Mutational analysis of an antibody Fv designed against MgsR

The target is the regulatory protein MgsR from Bacillus subtilis.

Target sequence: MEQQLTFYSYPSCTSCRKTKHWLKAHQIEFNERHLFRETPTREELKYILSLTTEGIDEILATRSQTFKNLNLNIEEMTVNEVLELLIEKPKLLRRPILVDNKKLVIGYNPGELLKLSKKKTVHQSA

Starting Fv, numbered sequentially along each chain: VH: QVQLVQSGAEVKKPGASVKVSCKAFGYTDTDYFTHWVRQAPGQGLEWVGWIFPLYDRTNYAQKFQGRVTMTRDTSISTAYMELSRLRSDDTAVYYCARTHIINRRLDIWGQGTMVTVSS VL: DIQMTQSPSSVSASVGDRVTIACRASESISNKLNWYQQRPGKAPQLLIYAASNLRSGVPSRFSGSGSGTDFTLTINSLQPEDFATYYCQQSRSRDYTFGGGTKLEIK

Predicted starting complex, target first:
Amino acid sequence: MEQQLTFYSYPSCTSCRKTKHWLKAHQIEFNERHLFRETPTREELKYILSLTTEGIDEILATRSQTFKNLNLNIEEMTVNEVLELLIEKPKLLRRPILVDNKKLVIGYNPGELLKLSKKKTVHQSA
Amino acid sequence: QVQLVQSGAEVKKPGASVKVSCKAFGYTDTDYFTHWVRQAPGQGLEWVGWIFPLYDRTNYAQKFQGRVTMTRDTSISTAYMELSRLRSDDTAVYYCARTHIINRRLDIWGQGTMVTVSS
Amino acid sequence: DIQMTQSPSSVSASVGDRVTIACRASESISNKLNWYQQRPGKAPQLLIYAASNLRSGVPSRFSGSGSGTDFTLTINSLQPEDFATYYCQQSRSRDYTFGGGTKLEIK
């Protein structure tokens, strides 16, 4: 069984550097993907979206001027239109994005990052 | 023509299990969650849970944890909901419905499956 | 869980009347609110999504409004086919919750 955390990052992103430092300090292995040079594939974006609790707004950089300038109406767009847009304009994605099997963490968030490391504590379960 | 077609009505005794099927037609199911929603006679809608076809991911309402199992058979585009240790208050119409990964609305519903639990 | 409170539980009205149904969320859900119509003996059908957008094919006499915690469904000039039960549903979380329903009876 392979449990590999994928860490989608963007150059010069402060939150990405903080997150990377946090992961290394906690001895969490990860596969780093450069959002600009290795943009998530259509299937990778679908999986990320399926992990969101509150929908696509969790992964969109809605405060950015790039997003505001597009004046998007997501509710009227098809799945394919949204996915193609995100692949074409990866700056629309929040950074970093961390994906581990069934876990998603967006941005530098130590509280959520601890949930990724919980596998070391061997949680009780069935 | 996009549609969801469910299996027929079931009559069960308390303590038994029931497995309801929901077959999808006319769409790419890897873009959609399948939700299950039930409605007891004369009552409102109650969300039971969802399954996502990739990796058979599931999430269940707390009320049903431990009694419900949602599965699918990708080869025939069919989702299943199994409810165990049935009680009389599980008597309801069970609906499947879909939501795609972007837009969060139940846009297509199955016709419903009546499950009656009686002594 | 996000709790949805719907009122009234039932309403009687005549053909041609205007009816308003209220739905309140226990916390802000932005515009992530859907309305469904369920005719007797039938599955629910999506009517309105994102608080105010009519599904294709839904008559313009239906409208939705609101954001945050307070939402309304309005039916102008009721028709006989509008006899049904109406449900609101929050879509902010994929773990959906529904209002208790409003049964609309045509006099």

All structures and binding effects described here are predicted by computation, not measured in the laboratory.

After heavy-chain N103K/R105K, predicted binding is probably looser than in the starting design. Lys103 hydrogen-bonds to the backbone of target Glu75 and Met77, which Asn103 only grazes. Lys105 keeps the salt bridge to Glu75 but lacks arginine's hydrogen bond to its backbone, and light-chain Tyr49 loses its bond to target Glu76. These losses may outweigh the gains.

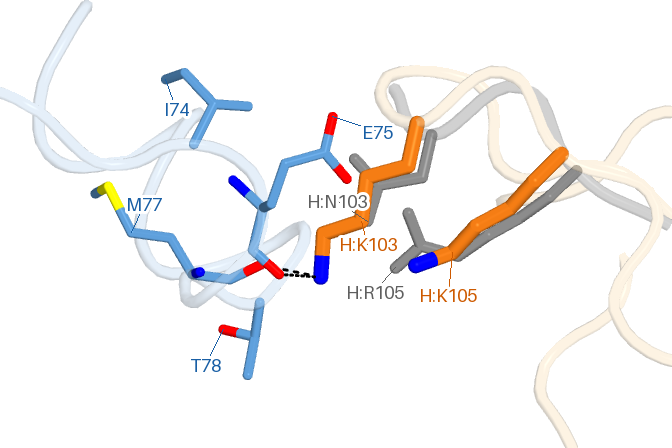
Heavy-chain N103K/R105K near target Glu75 and Met77, with old side chains in gray, new ones in orange and target residues in blue. These views use one predicted model apiece and draw its polar contacts as dashes; the text counts only contacts that most of the models share.

Swapping in heavy-chain N103L and light-chain R92K leaves predicted binding about the same. Leu103 lies against target Ile74 and Glu75 more closely than asparagine does, while Lys92 still touches target Glu54 but without arginine's salt bridge. Better packing may offset the lost charge pair, and the starting design is retained.

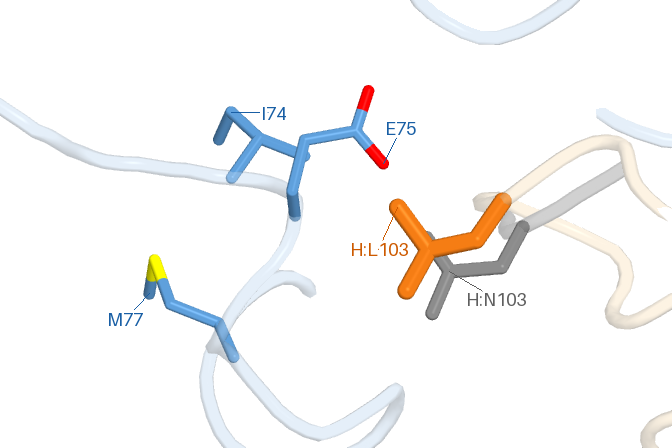
Heavy-chain N103L beside target Ile74, Glu75 and Met77.

The affinity of the variant with heavy-chain R104N and light-chain R94L is estimated to be slightly lower. Arg104 hydrogen-bonds to the backbone of target Thr53 and rests on Glu54, whereas the shorter asparagine hardly reaches this loop. Leu94 keeps a main-chain bond to Thr53 and adds packing, but loses arginine's bond to the target Leu49 backbone. Long hydrogen-bond donors may suit these backbone carbonyls.

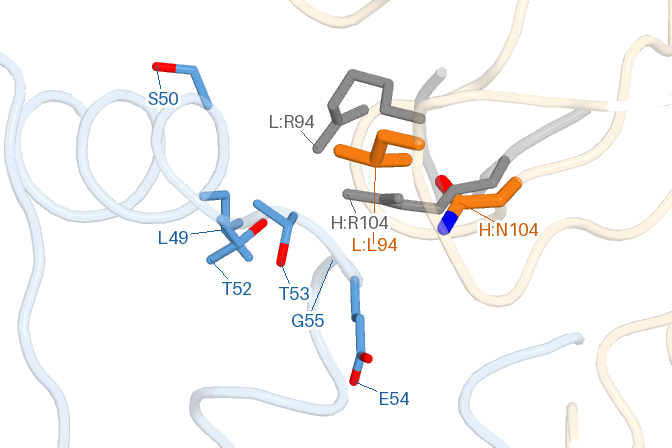
Heavy-chain R104N and light-chain R94L around target Leu49, Thr53 and Glu54.

For heavy-chain I101L/L106F, the prediction is no real difference in affinity. Leu101 preserves isoleucine's contacts with target Lys46, Leu49 and Val79 and adds Ser50, so this largely nonpolar patch seems to accept either shape. Neither residue at heavy-chain position 106 makes a lasting target contact. The variant is not kept.

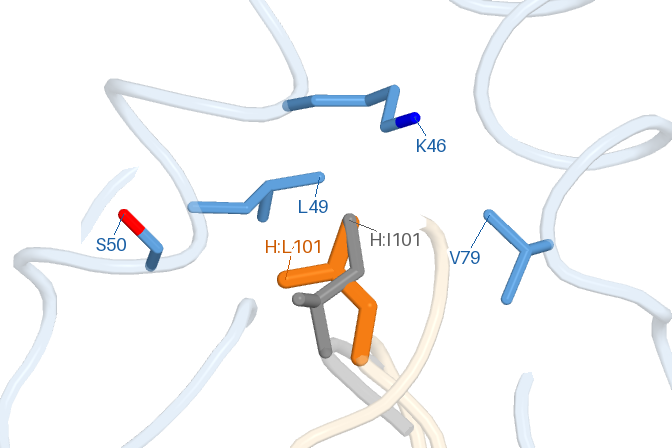
Heavy-chain I101L among target Lys46, Leu49, Ser50 and Val79.

Given heavy-chain R57T and light-chain R94Q, binding is expected to be essentially unaltered. Thr57 gives up arginine's contacts with target Tyr47, Ser50 and Leu51, and Gln94 bonds to the target backbone at Thr52 instead of Leu49 and Thr53. New hydrogen bonds elsewhere, including one between the backbones of heavy-chain Ile102 and target Ile56, may compensate.

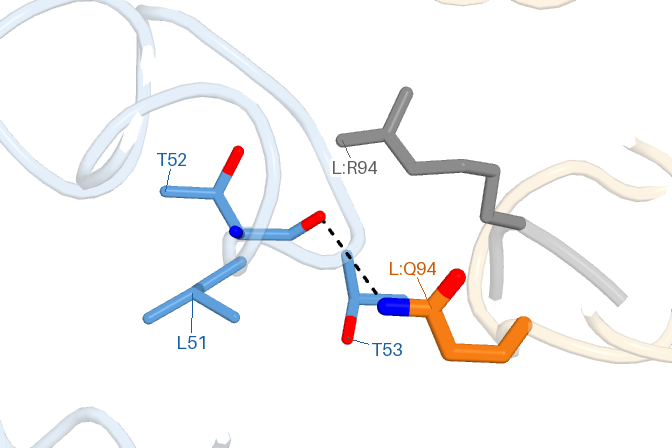
Light-chain R94Q near target Thr52 and Thr53, with the old binder overlaid on the new pose.

The predicted effect of heavy-chain I101Y with light-chain R92Y on binding is negative. Tyr101 leaves target Lys46 and Leu49 for Ile56, Met77, Thr78 and Val82, still touching Val79, and the Fv sits differently. Tyr92 loses the salt bridge to target Glu54. Either a ring too large for the original site or the missing charge could be responsible.

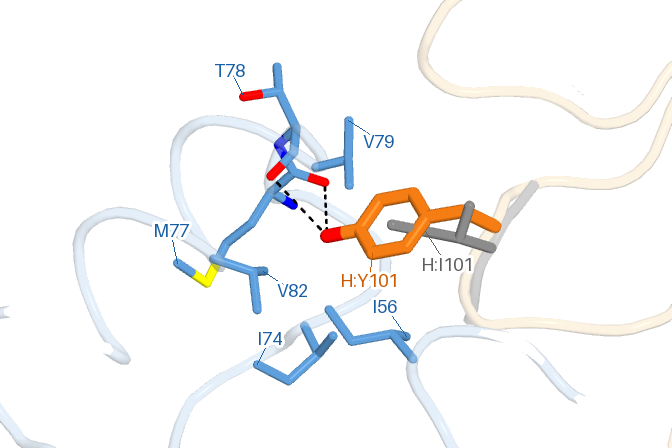
Heavy-chain I101Y near target Ile56, Met77 and Val79, with the old binder overlaid on the new pose.

After heavy-chain I101L and light-chain N53R, the Fv is predicted to bind more tightly. Leu101 again adds target Ser50. Asn53 has no stable partner, but Arg53 reaches target Asn73 with a hydrogen bond and Glu76 with a salt bridge. Since the earlier I101L variant is neutral, the new charge beside this acidic patch is the likelier cause, though it is not tested alone. This becomes the best design so far.

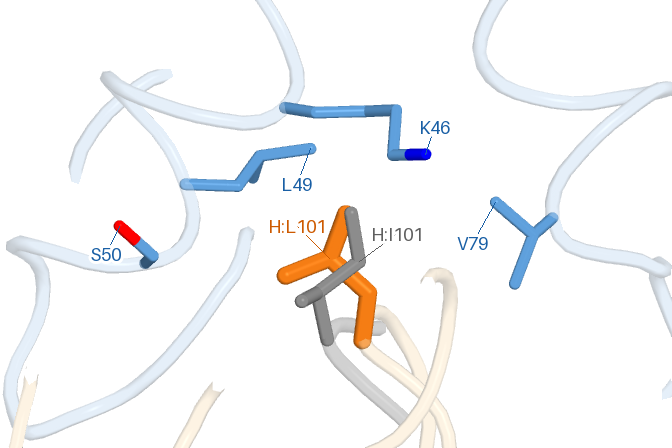
Heavy-chain I101L with target Lys46, Leu49, Ser50 and Val79.

Introducing heavy-chain D31T and light-chain R92N yields a weaker predicted binder than the best design so far. Asp31 forms salt bridges with target Arg42 and Lys46, whereas Thr31 merely leans on Lys46. Asn92 only brushes target Glu54, arginine's salt-bridge partner. Removing charge pairs at both sites plausibly explains the decline.

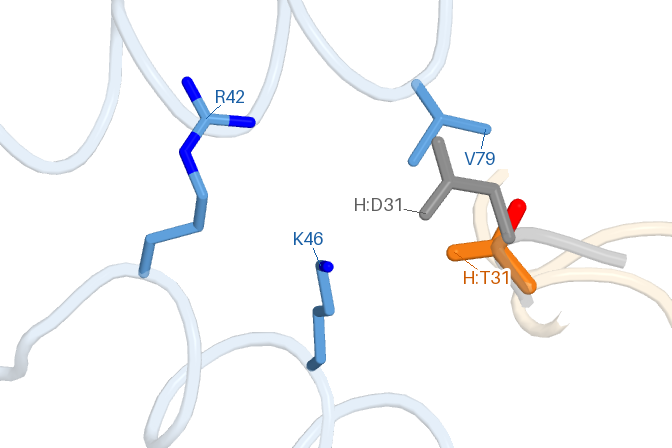
Heavy-chain D31T beside target Arg42, Lys46 and Val79.

The variant with heavy-chain H100N and light-chain R94H has a higher estimated affinity than the best design so far. Asn100 touches target Val79 as histidine does. His94 engages target Thr52 and Thr53 but drops the bond to the Leu49 backbone, while heavy-chain Arg104 gains bonds to the backbone of Leu49 and Thr52. The shorter residue at position 94 may make room for Arg104, although the mutations are not separated. Both are carried forward.

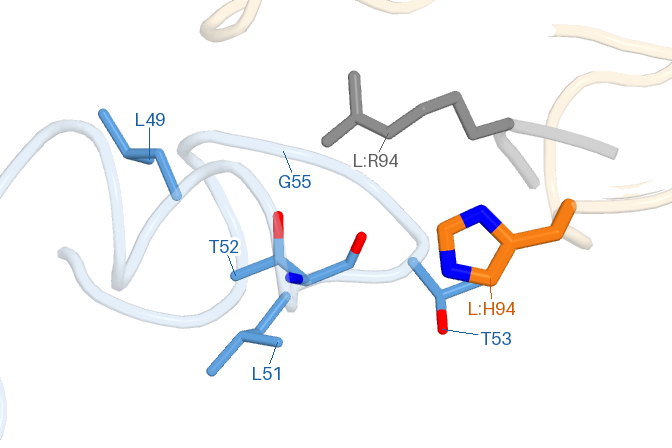
Light-chain R94H near target Leu49, Thr52 and Thr53.

Heavy-chain R57N/R105Y makes no real difference to predicted affinity. Asn57 trades packing on target Leu51 for a hydrogen bond to Ser50. Tyr105 loses both of arginine's bonds to target Glu75, but heavy-chain Tyr55 gains hydrogen bonds to target Glu43, which may make up for them. Neither mutation is kept.

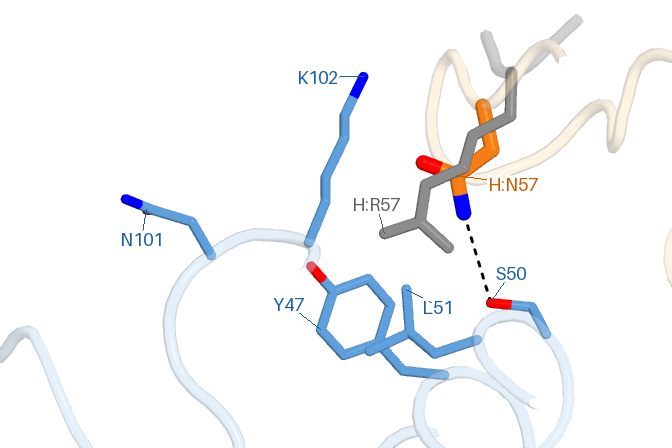
Heavy-chain R57N near target Tyr47, Ser50 and Leu51.

Given heavy-chain N100F/R105H, binding is expected to be greatly diminished. Phe100 loses contact with target Val79, His105 loses Glu75, and light-chain Tyr49 and Arg53 give up contacts with target Glu76 and Glu75, respectively. Because the preceding variant tolerates losing Arg105, the bulky, nonpolar Phe100 is the likelier cause, although His105 may contribute.

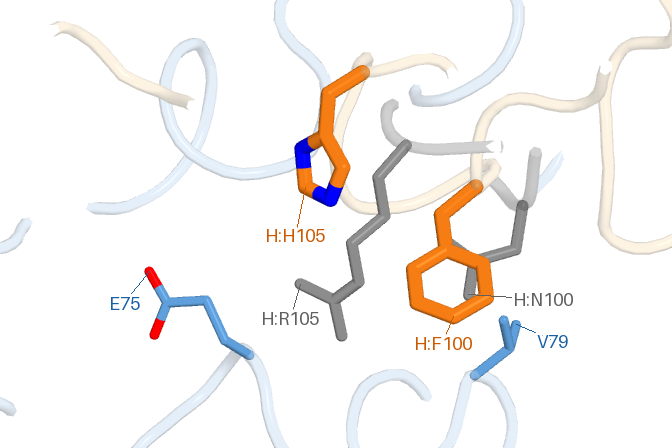
Heavy-chain N100F/R105H with target Glu75 and Val79.

The computed effect of heavy-chain Y55F/R57V with light-chain H94N on binding is negative. Lacking a hydroxyl, Phe55 loses the hydrogen bond to the target Tyr47 backbone and lies along Glu43, Lys46 and Tyr47. Val57 still touches target Leu51. Asn94 keeps contact with target Thr53 but loses histidine's hydrogen bonds to Thr52 and Thr53, which may loosen the hold on that loop.

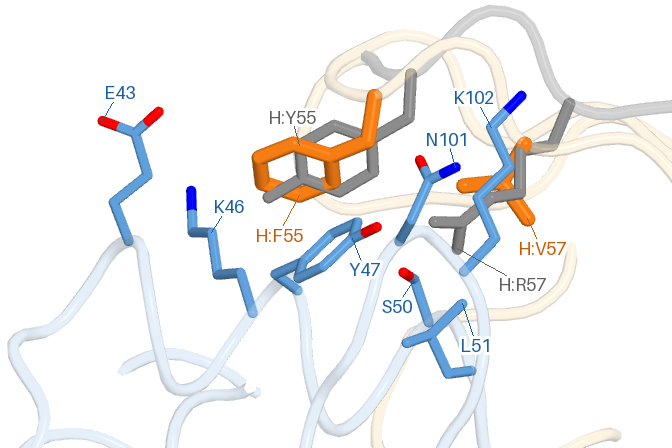
Heavy-chain Y55F/R57V near target Glu43, Lys46, Tyr47 and Leu51.

After heavy-chain D31N/Y55F and light-chain R92K, the Fv is predicted to bind more tightly. Asn31 replaces the salt bridge to target Lys46 with hydrogen bonds to Lys46 and Asn80. Phe55 gives up tyrosine's hydrogen bond but extends its packing from target Tyr47 and Ser50 to Glu43 and Lys46, and Lys92 preserves the salt bridge to target Glu54. Y55F also occurs in the preceding, weaker variant, so its accompanying mutations appear to matter. All three are carried forward.

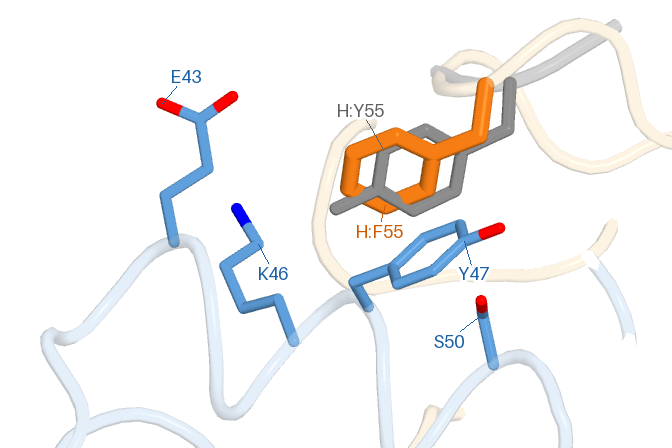
Heavy-chain Y55F beside target Glu43, Lys46, Tyr47 and Ser50.

Swapping in heavy-chain I102K and light-chain K92R gives a weaker predicted binder. Lys102 keeps target Ile56 and bonds to the backbone of Ile74, Glu75 and Met77, but abandons Leu49, Val79 and Val82. Arg92 pairs with target Glu54 just as lysine does, so lost hydrophobic packing at position 102 is the more plausible cause.

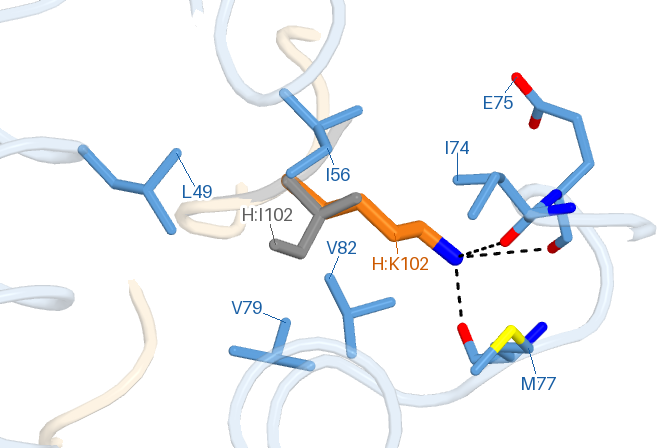
Heavy-chain I102K among target Leu49, Ile56, Ile74, Val79 and Val82.

The best design overall carries heavy-chain D31N/Y55F/H100N/I101L and light-chain N53R/R92K/R94H, and is predicted to bind far better than the starting Fv.

Final sequence: VH: QVQLVQSGAEVKKPGASVKVSCKAFGYTDTNYFTHWVRQAPGQGLEWVGWIFPLFDRTNYAQKFQGRVTMTRDTSISTAYMELSRLRSDDTAVYYCARTNLINRRLDIWGQGTMVTVSS VL: DIQMTQSPSSVSASVGDRVTIACRASESISNKLNWYQQRPGKAPQLLIYAASRLRSGVPSRFSGSGSGTDFTLTINSLQPEDFATYYCQQSKSHDYTFGGGTKLEIK

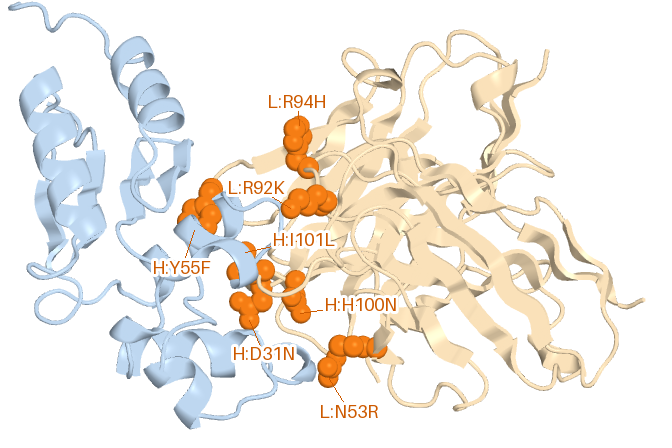
The final complex, with the target in pale blue, the Fv in pale orange and side chains that differ from the start as orange spheres.

The predictions favor aliphatic side chains at heavy-chain positions 101 and 102, covering target Leu49, Ile56, Val79 and Val82, with a compact asparagine at heavy-chain position 100. Near target Lys46, they favor a hydrogen-bonding residue at heavy-chain position 31 and an aromatic ring at 55. The target loop from Thr52 to Glu54 is best met by heavy-chain Arg104, light-chain His94 and lysine or arginine at light-chain position 92. Light-chain Arg53 and heavy-chain Arg105 complement the acidic region around target Glu75, although Arg105 appears replaceable in at least one setting.

The predictions disfavor phenylalanine at heavy-chain position 100, tyrosine at 101, lysine at 102 and, more mildly, a shorter residue at 104, as well as an uncharged light-chain position 92. Because every variant combines mutations, these preferences for individual positions remain inferences.